# Questions at the binder interface of a dihydroxyacetone kinase regulator

The target is a probable dihydroxyacetone kinase regulator from Clostridia; the sequence shown may be one domain of it.

Target sequence: MAGFTKEIIIQTLLELLNEKPLAKITVKDIVERCGVNRNTFYYHFRDIPDVMHFALKREADRVMSSQMEIGSFMEGLVLLAERLGENKKAILHIYRSADKEVIAKHLRELAEYIITQYAGKDSDLAQIPEKDKKLLIHYEKCVIVGMLLDWMDQGMKYDLVEYARRLNAILKEHGMW

Starting binder, 63 residues: MKTIDEILEELIRAAKNSGYSEPVKKIILKHLKIVEGIEDPDTKRVFVSGYAYLFGIEVERDQ

Predicted complex (target, then binder):
Amino acid sequence: MAGFTKEIIIQTLLELLNEKPLAKITVKDIVERCGVNRNTFYYHFRDIPDVMHFALKREADRVMSSQMEIGSFMEGLVLLAERLGENKKAILHIYRSADKEVIAKHLRELAEYIITQYAGKDSDLAQIPEKDKKLLIHYEKCVIVGMLLDWMDQGMKYDLVEYARRLNAILKEHGMW
Amino acid sequence: MKTIDEILEELIRAAKNSGYSEPVKKIILKHLKIVEGIEDPDTKRVFVSGYAYLFGIEVERDQ
């Protein structure tokens, strides 16, 4: 049940992130909260940044396994914004404590994963030469990350999900999707 | 301090002058044109920020 123990450690880190910034969380905090010993922690993870890395990748996998039919990159933004918004306090405790470049790197990876998974389903993309398709995926990735980073810079105080849905509807009306 | 419309003009220029292929430029410019037509300034600002990230242009908060 090694997967179960990893899951408990990740969930415990997420719970602690709702209480305090990432920089103030220790391995001792985690093992005391979830009832594992220190050796069990280090069997699964090198350090707390390693736990954070796996947590972010797990969220990406959950987004992709959700059975959501994403027909545009804006719908990808909606899904990401919903998931990040469910953990607002924890996300801000990561964002404000960590190097912005580390967060941007993980967001770029997540956005690329989502866009790539659904790019082949878009009939307009199927008509574009492969080298141009790669550039469009890069463009879409950067737009999503830019919107997410602006949202986090402003303390996630506005409803990005609503704005993303609005843009998606506008783009559909103009024949972009 | 730049207005959202000034940043959008800068984005349009950057897209036109970019090294992207003409098909990619056309798609980017079409998206920017749609964003330019958005009347709600809060909605427009949110979308401008995403495109600004692509070209390394900083978006400042409105008062």

Structures and outcomes here are all computed: a prediction model's own scoring of the interface, not an assay, decides each one, and real binding is unknown.

## Helices 2 and 3 of the binder

Problem: Phe47 sits in helix 3 of the binder. What happens when F47L trades its aromatic ring for a smaller, still greasy side chain?

Solution: Predicted affinity decreases, so the starting design remains the running best. Neither protein has a confidently predicted pose, so no contacts can explain the drop. Leucine keeps the oily character but loses the flat ring, and that loss may be what matters.

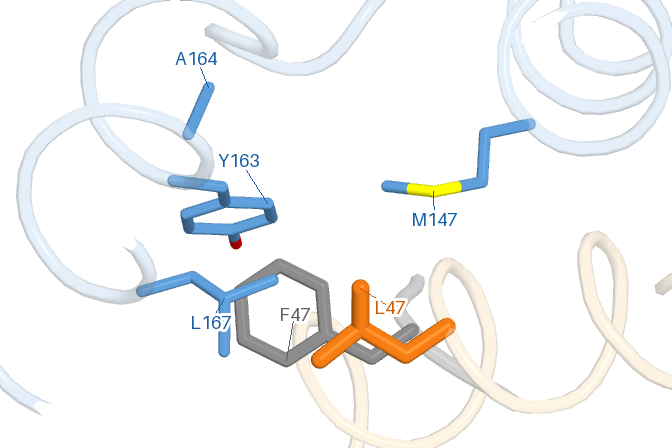
F47L, with the old side chain in gray, the new one in orange and the target's Met147, Tyr163, Ala164 and Leu167 in blue. Only one of the repeated predictions is pictured each time, with dashes for its possible hydrogen bonds; the discussion ignores those that don't recur across predictions.

Problem: The next variant makes two changes, F47H in helix 3 and R61H in the loop near the binder's C-terminus. Can histidine serve at both places?

Solution: Predicted affinity decreases again, and the running best is unchanged. The model still gives no reliable placement before or after, so the contacts are silent. Histidine is more polar than phenylalanine, which may count against it at position 47, but the two changes come together and neither can be blamed alone.

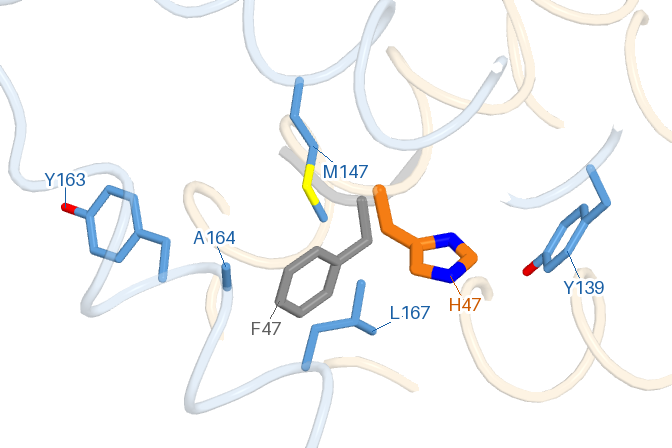
F47H, with the target's Tyr139, Met147, Tyr163, Ala164 and Leu167.

Problem: H31F in helix 2 and L54M in helix 3 are made together. Does the binder benefit from more greasy surface at 31 and a more flexible side chain at 54?

Solution: Predicted affinity decreases, and the starting design stays in place. With no dependable pose on either side of the comparison, the cause is open. One possibility is that the polarity lost with His31 is missed, though L54M could equally be responsible.

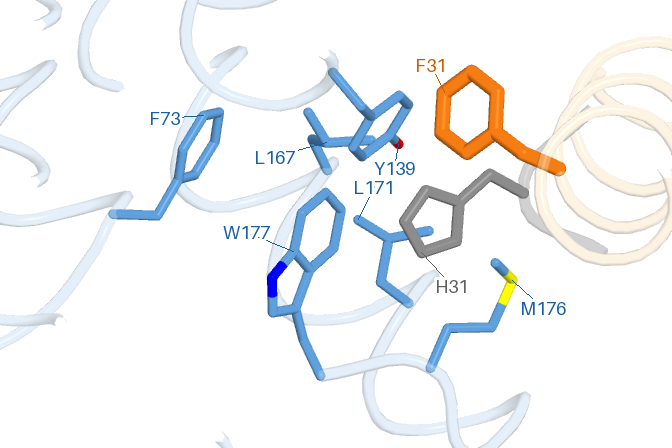
H31F, with the target's Phe73, Tyr139, Leu167, Leu171, Met176 and Trp177.

Problem: Two changes in helix 3, R45L and G50Y, remove a positive charge and put a large ring where there was no side chain at all. How does the binder respond?

Solution: Its predicted affinity decreases, and the variant is set aside. The interface is again too uncertain to read. Tyrosine is far bulkier than glycine and may not fit at position 50, but the lost charge at position 45 is an equally open explanation.

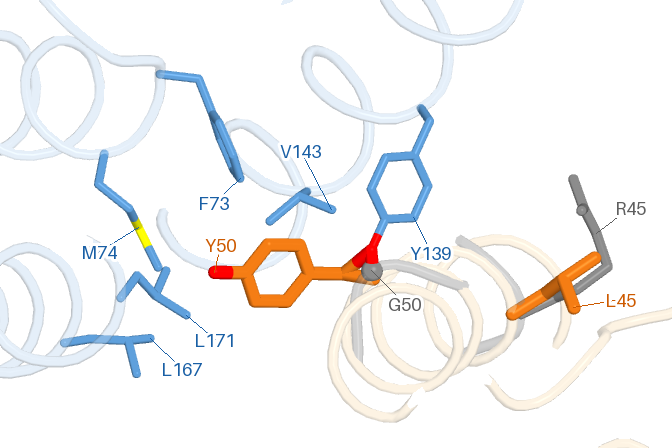
G50Y and R45L, with the old binder laid onto the new pose and the target's Phe73, Met74, Tyr139, Val143, Leu167 and Leu171.

Problem: Ile28 lies in helix 2. Can I28K replace this greasy side chain with a long, positively charged one?

Solution: Not according to the model, where predicted affinity decreases and the running best holds. No contacts are available to account for it. Lysine's charge is costly to bury, so position 28 may prefer an oily residue.

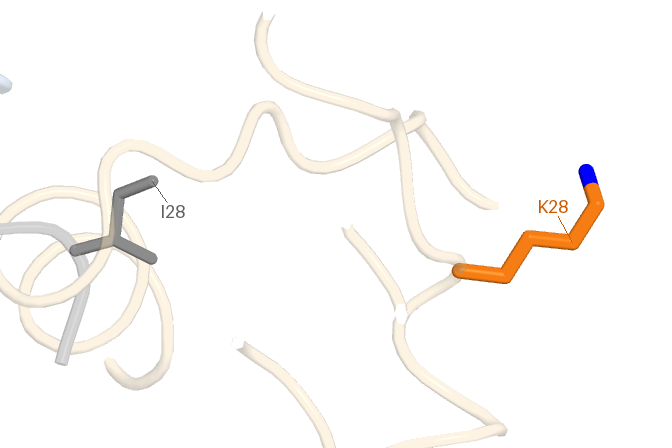
I28K, with the old binder laid onto the new pose and no target residue close enough to be drawn.

## The first turn of helix 2

Problem: Pro23 stands at the beginning of helix 2. What does P23F do by placing an aromatic ring there?

Solution: Predicted affinity increases, and this variant becomes the running best. Pro23 had no confidently modelled contacts, whereas Phe23 now rests against the target's Ile128 and Asp132. The larger greasy surface probably helps, most naturally against Ile128.

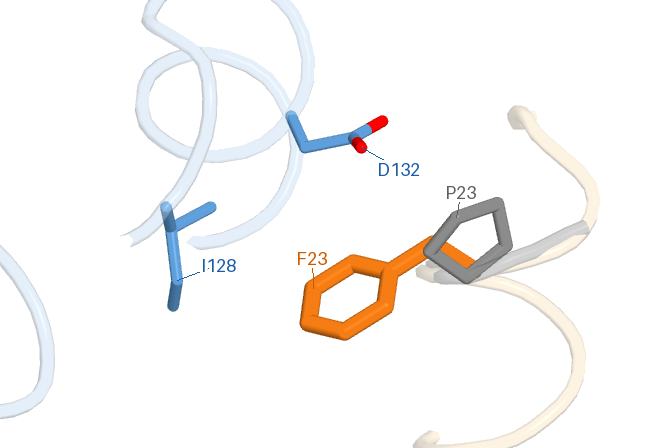
P23F, with the target's Ile128 and Asp132.

Problem: Val24 is the next residue along helix 2. With Phe23 in place, is V24R tolerated?

Solution: Predicted affinity decreases sharply, and the running best keeps Val24. There, valine nestles against the target's Leu135; with arginine, the confident pose disappears. A long charged side chain is a poor match for a greasy leucine, which likely contributes.

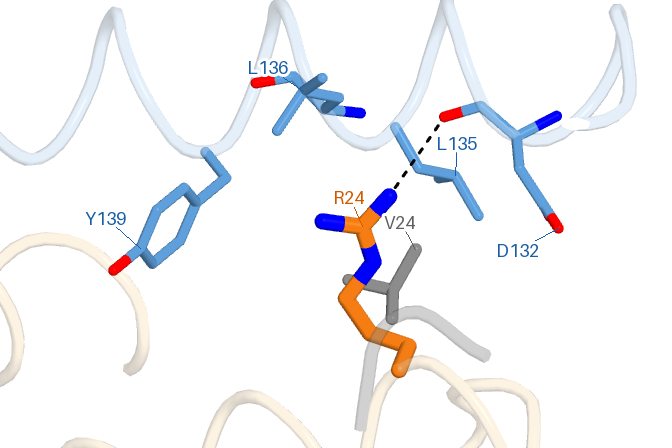
V24R, with the target's Asp132, Leu135, Leu136 and Tyr139.

## The helices facing Tyr139 and Cys142

Problem: Leu54, late in helix 3, can be exchanged for a residue of the same size but different shape. Is L54I a neutral swap?

Solution: Far from it: predicted affinity falls by a large margin, and Leu54 stays. In the running best, this leucine touches the target's Tyr139 and Cys142, and with isoleucine the model loses its confident placement. Size and greasiness barely change, so the branching nearer the backbone may be the difficulty.

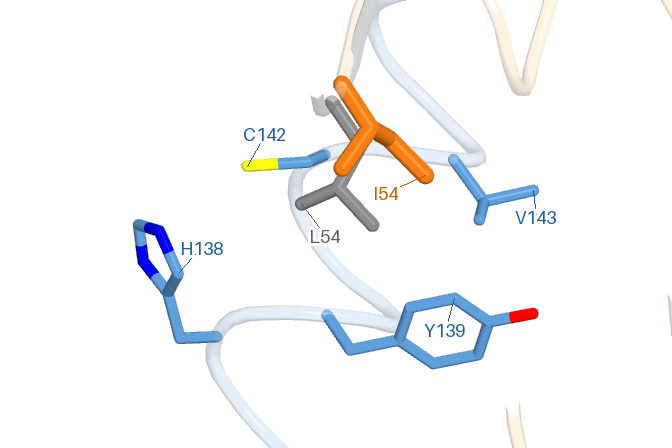
L54I, with the target's His138, Tyr139, Cys142 and Val143.

Problem: His31 is on helix 2. Could H31W do its job with a larger aromatic ring?

Solution: Predicted affinity decreases strongly, so the running best is kept. His31 makes a hydrogen bond to the target's Tyr139 and also lies against Tyr139 and Met176. None of this survives in a confident pose with tryptophan, whose much greater bulk may be hard to fit.

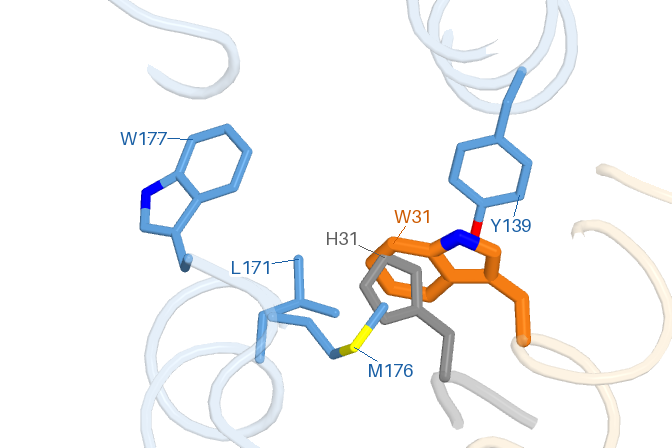
H31W, with the target's Tyr139, Leu171, Met176 and Trp177.

## The contact face of helix 3

Problem: F47L returns, this time on the running best and joined by G50A. Does the helix accept a smaller residue at 47 and a slightly larger one at 50?

Solution: Predicted affinity drops a great deal, and both changes are dropped with it. Phe47 had been covering the target's Met147, Leu167 and Leu171, while Gly50 only grazed Cys142, Val143, Gly146 and Met147. The confident pose is gone. Less greasy cover from position 47 is a plausible cause, and F47L also lowers the prediction alone in the starting design, but here the share of G50A cannot be separated.

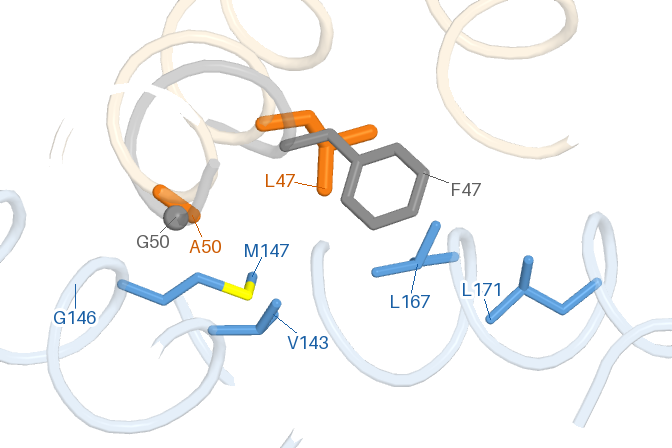
F47L and G50A, with the target's Val143, Gly146, Met147, Leu167 and Leu171.

Problem: Tyr53 is another aromatic residue of helix 3. What is lost when Y53T keeps a hydroxyl but removes the ring?

Solution: A large part of the predicted affinity, and the running best retains Tyr53. That tyrosine hydrogen-bonds to the target's Arg108 and covers Cys142, Val145, Gly146 and Leu149. With threonine no confident pose remains, perhaps because so small a side chain cannot cover the same surface.

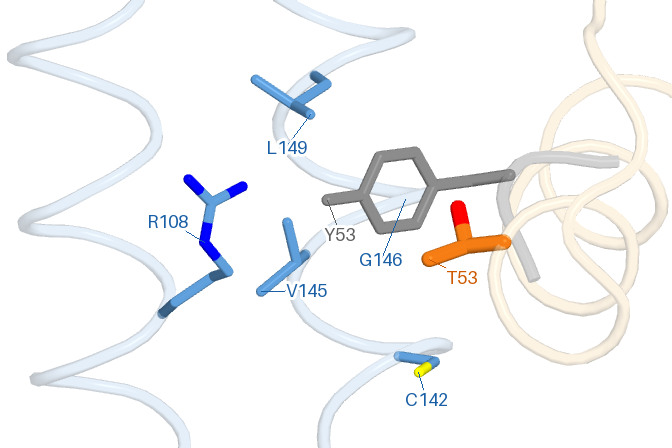
Y53T, with the target's Arg108, Cys142, Val145, Gly146 and Leu149.

Problem: The target's Arg108 is positively charged. Does Y53D gain by offering it a negative charge?

Solution: Predicted affinity again decreases by a wide margin, and Tyr53 remains in the running best. The tyrosine's hydrogen bond and its broad contact with Cys142, Val145, Gly146 and Leu149 have no confident replacement. Aspartate, like threonine, lacks the ring, and its charge suits greasy neighbors poorly.

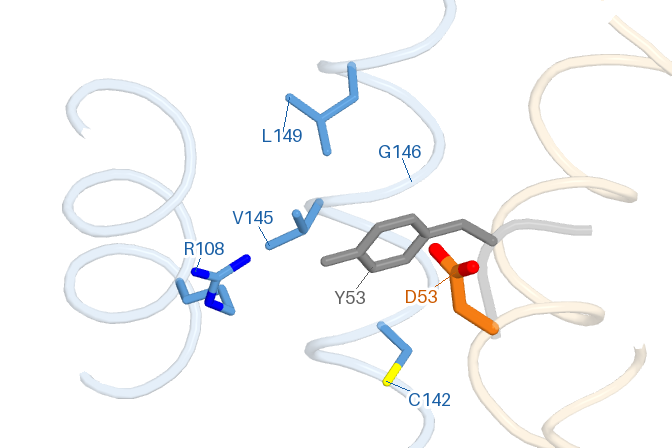
Y53D, with the target's Arg108, Cys142, Val145, Gly146 and Leu149.

Problem: Position 54 comes up once more, with L54S. Can a small polar residue stand in for leucine beside Tyr139 and Cys142?

Solution: Predicted affinity increases greatly, and the variant becomes the running best. Ser54 keeps contact with the target's Cys142 but gives up Tyr139, which the binder's Tyr20 now meets. Val24 also reaches Leu136. Meanwhile Arg45 loses its salt bridge with Asp150, and Arg61 its contact with Asp153. This mixed balance does not fully explain so large a gain; a smaller side chain may simply relieve crowding.

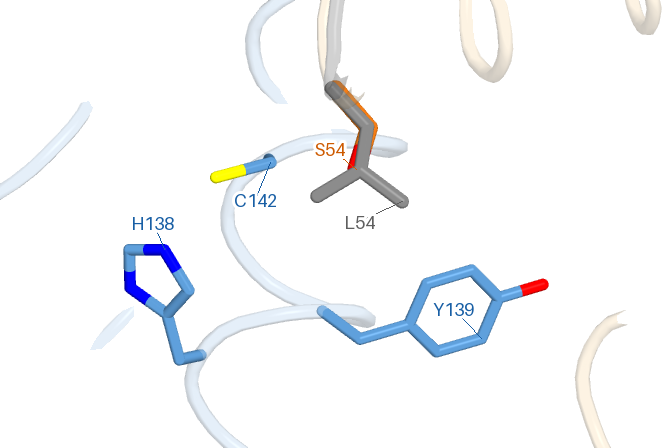
L54S, with the target's His138, Tyr139 and Cys142.

## The loops flanking the two helices, and helix 3 between them

Problem: S21T, in the loop before helix 2, is paired with Y51I in helix 3. One change adds a methyl group; the other removes a ring and its hydroxyl. What is the net effect?

Solution: Predicted affinity increases, and the pair is carried into the running best. Thr21 keeps the hydrogen bond to the target's Asp132 and adds contact with Lys131 and Leu135. Ile51 gives up Tyr51's hydrogen bond and packing with Tyr139 but still touches Val143. Elsewhere, Arg45 regains its salt bridge with Asp150, and Lys30 hydrogen-bonds to the backbone of His174. The added greasy contact of Thr21 may help, but the credit cannot be divided between the changes.

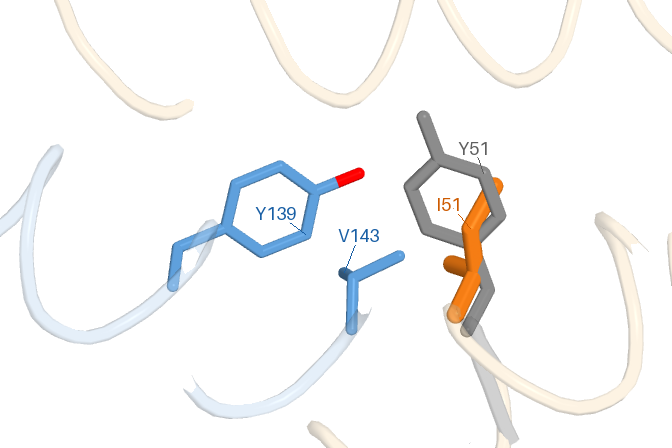
Y51I, with the target's Tyr139 and Val143.

Problem: Gly50 can now be tested by itself. Does G50I turn its slight contact into a firm one?

Solution: No; predicted affinity decreases sharply, and glycine stays. Gly50 just skims the target's Cys142, Val143, Gly146 and Met147, and with isoleucine the confident pose vanishes. There is probably too little room for a bulky side chain.

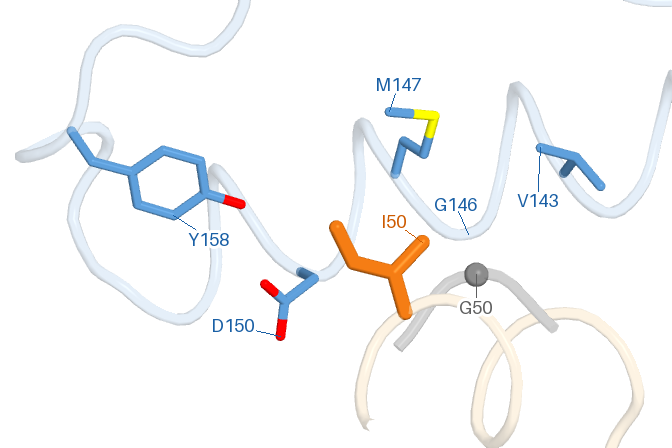
G50I, with the target's Val143, Gly146, Met147, Asp150 and Tyr158.

Problem: Arg61, in the C-terminal loop, forms a salt bridge with the target's Asp150. Does R61K, which preserves the charge, preserve the effect?

Solution: Predicted affinity is essentially unchanged, so the running best stays as it is. Lys61 makes no steady contact with the target, yet little seems to be lost. Arg45 also pairs with Asp150 in the running best, which may make the bridge from position 61 dispensable.

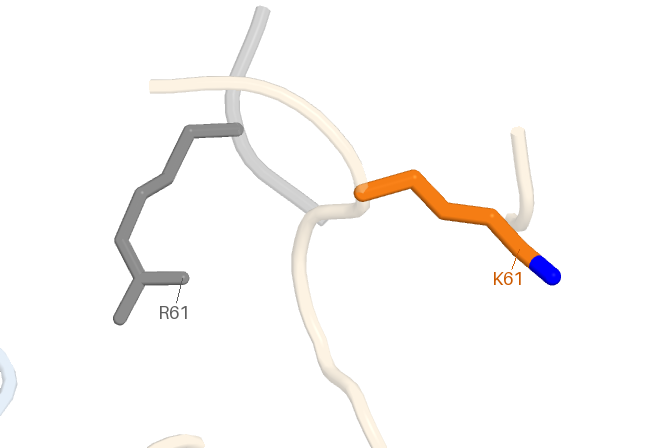
R61K, with the old binder laid onto the new pose and no target residue close enough to be drawn.

## What this target wants from a binder

The best design overall is the one carrying P23F, L54S, S21T and Y51I, with a predicted affinity far above that of the start.

Final binder: MKTIDEILEELIRAAKNSGYTEFVKKIILKHLKIVEGIEDPDTKRVFVSGIAYSFGIEVERDQ

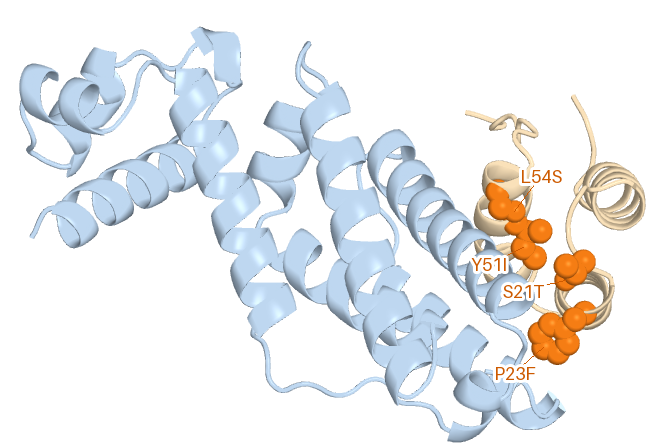
The whole final complex, with the target in pale blue, the binder in pale orange and the side chains that differ from the start as orange spheres.

The predictions favor a largely greasy interface with a few well-placed polar contacts. In helix 3, position 47 wants phenylalanine, which covers the target's Met74, Val143, Leu167 and Leu171, and position 53 wants tyrosine against Cys142, Val145, Gly146 and Leu149. In helix 2, phenylalanine at 23 suits Ile128, while 24 and 28 should stay greasy and uncharged, facing Leu135, Leu136 and Tyr139. His31 is best kept for its hydrogen bond to Tyr139.

Space matters as much as greasiness. Position 50 favors glycine: isoleucine fails there alone, and alanine and tyrosine fail in company with other changes. Position 54 favors serine over leucine, and isoleucine does badly. Threonine at 21 and isoleucine at 51 are favored as a pair, with their separate worth unknown.

Among the charges, Asp40 pairs with the target's Arg166 and Arg45 with Asp150, though the latter bridge comes and goes among good designs. Arg61 looks replaceable by lysine. What the predictions advise against is charge at 24 or 28, bulk at 50, and the loss of the aromatic rings at 47 and 53.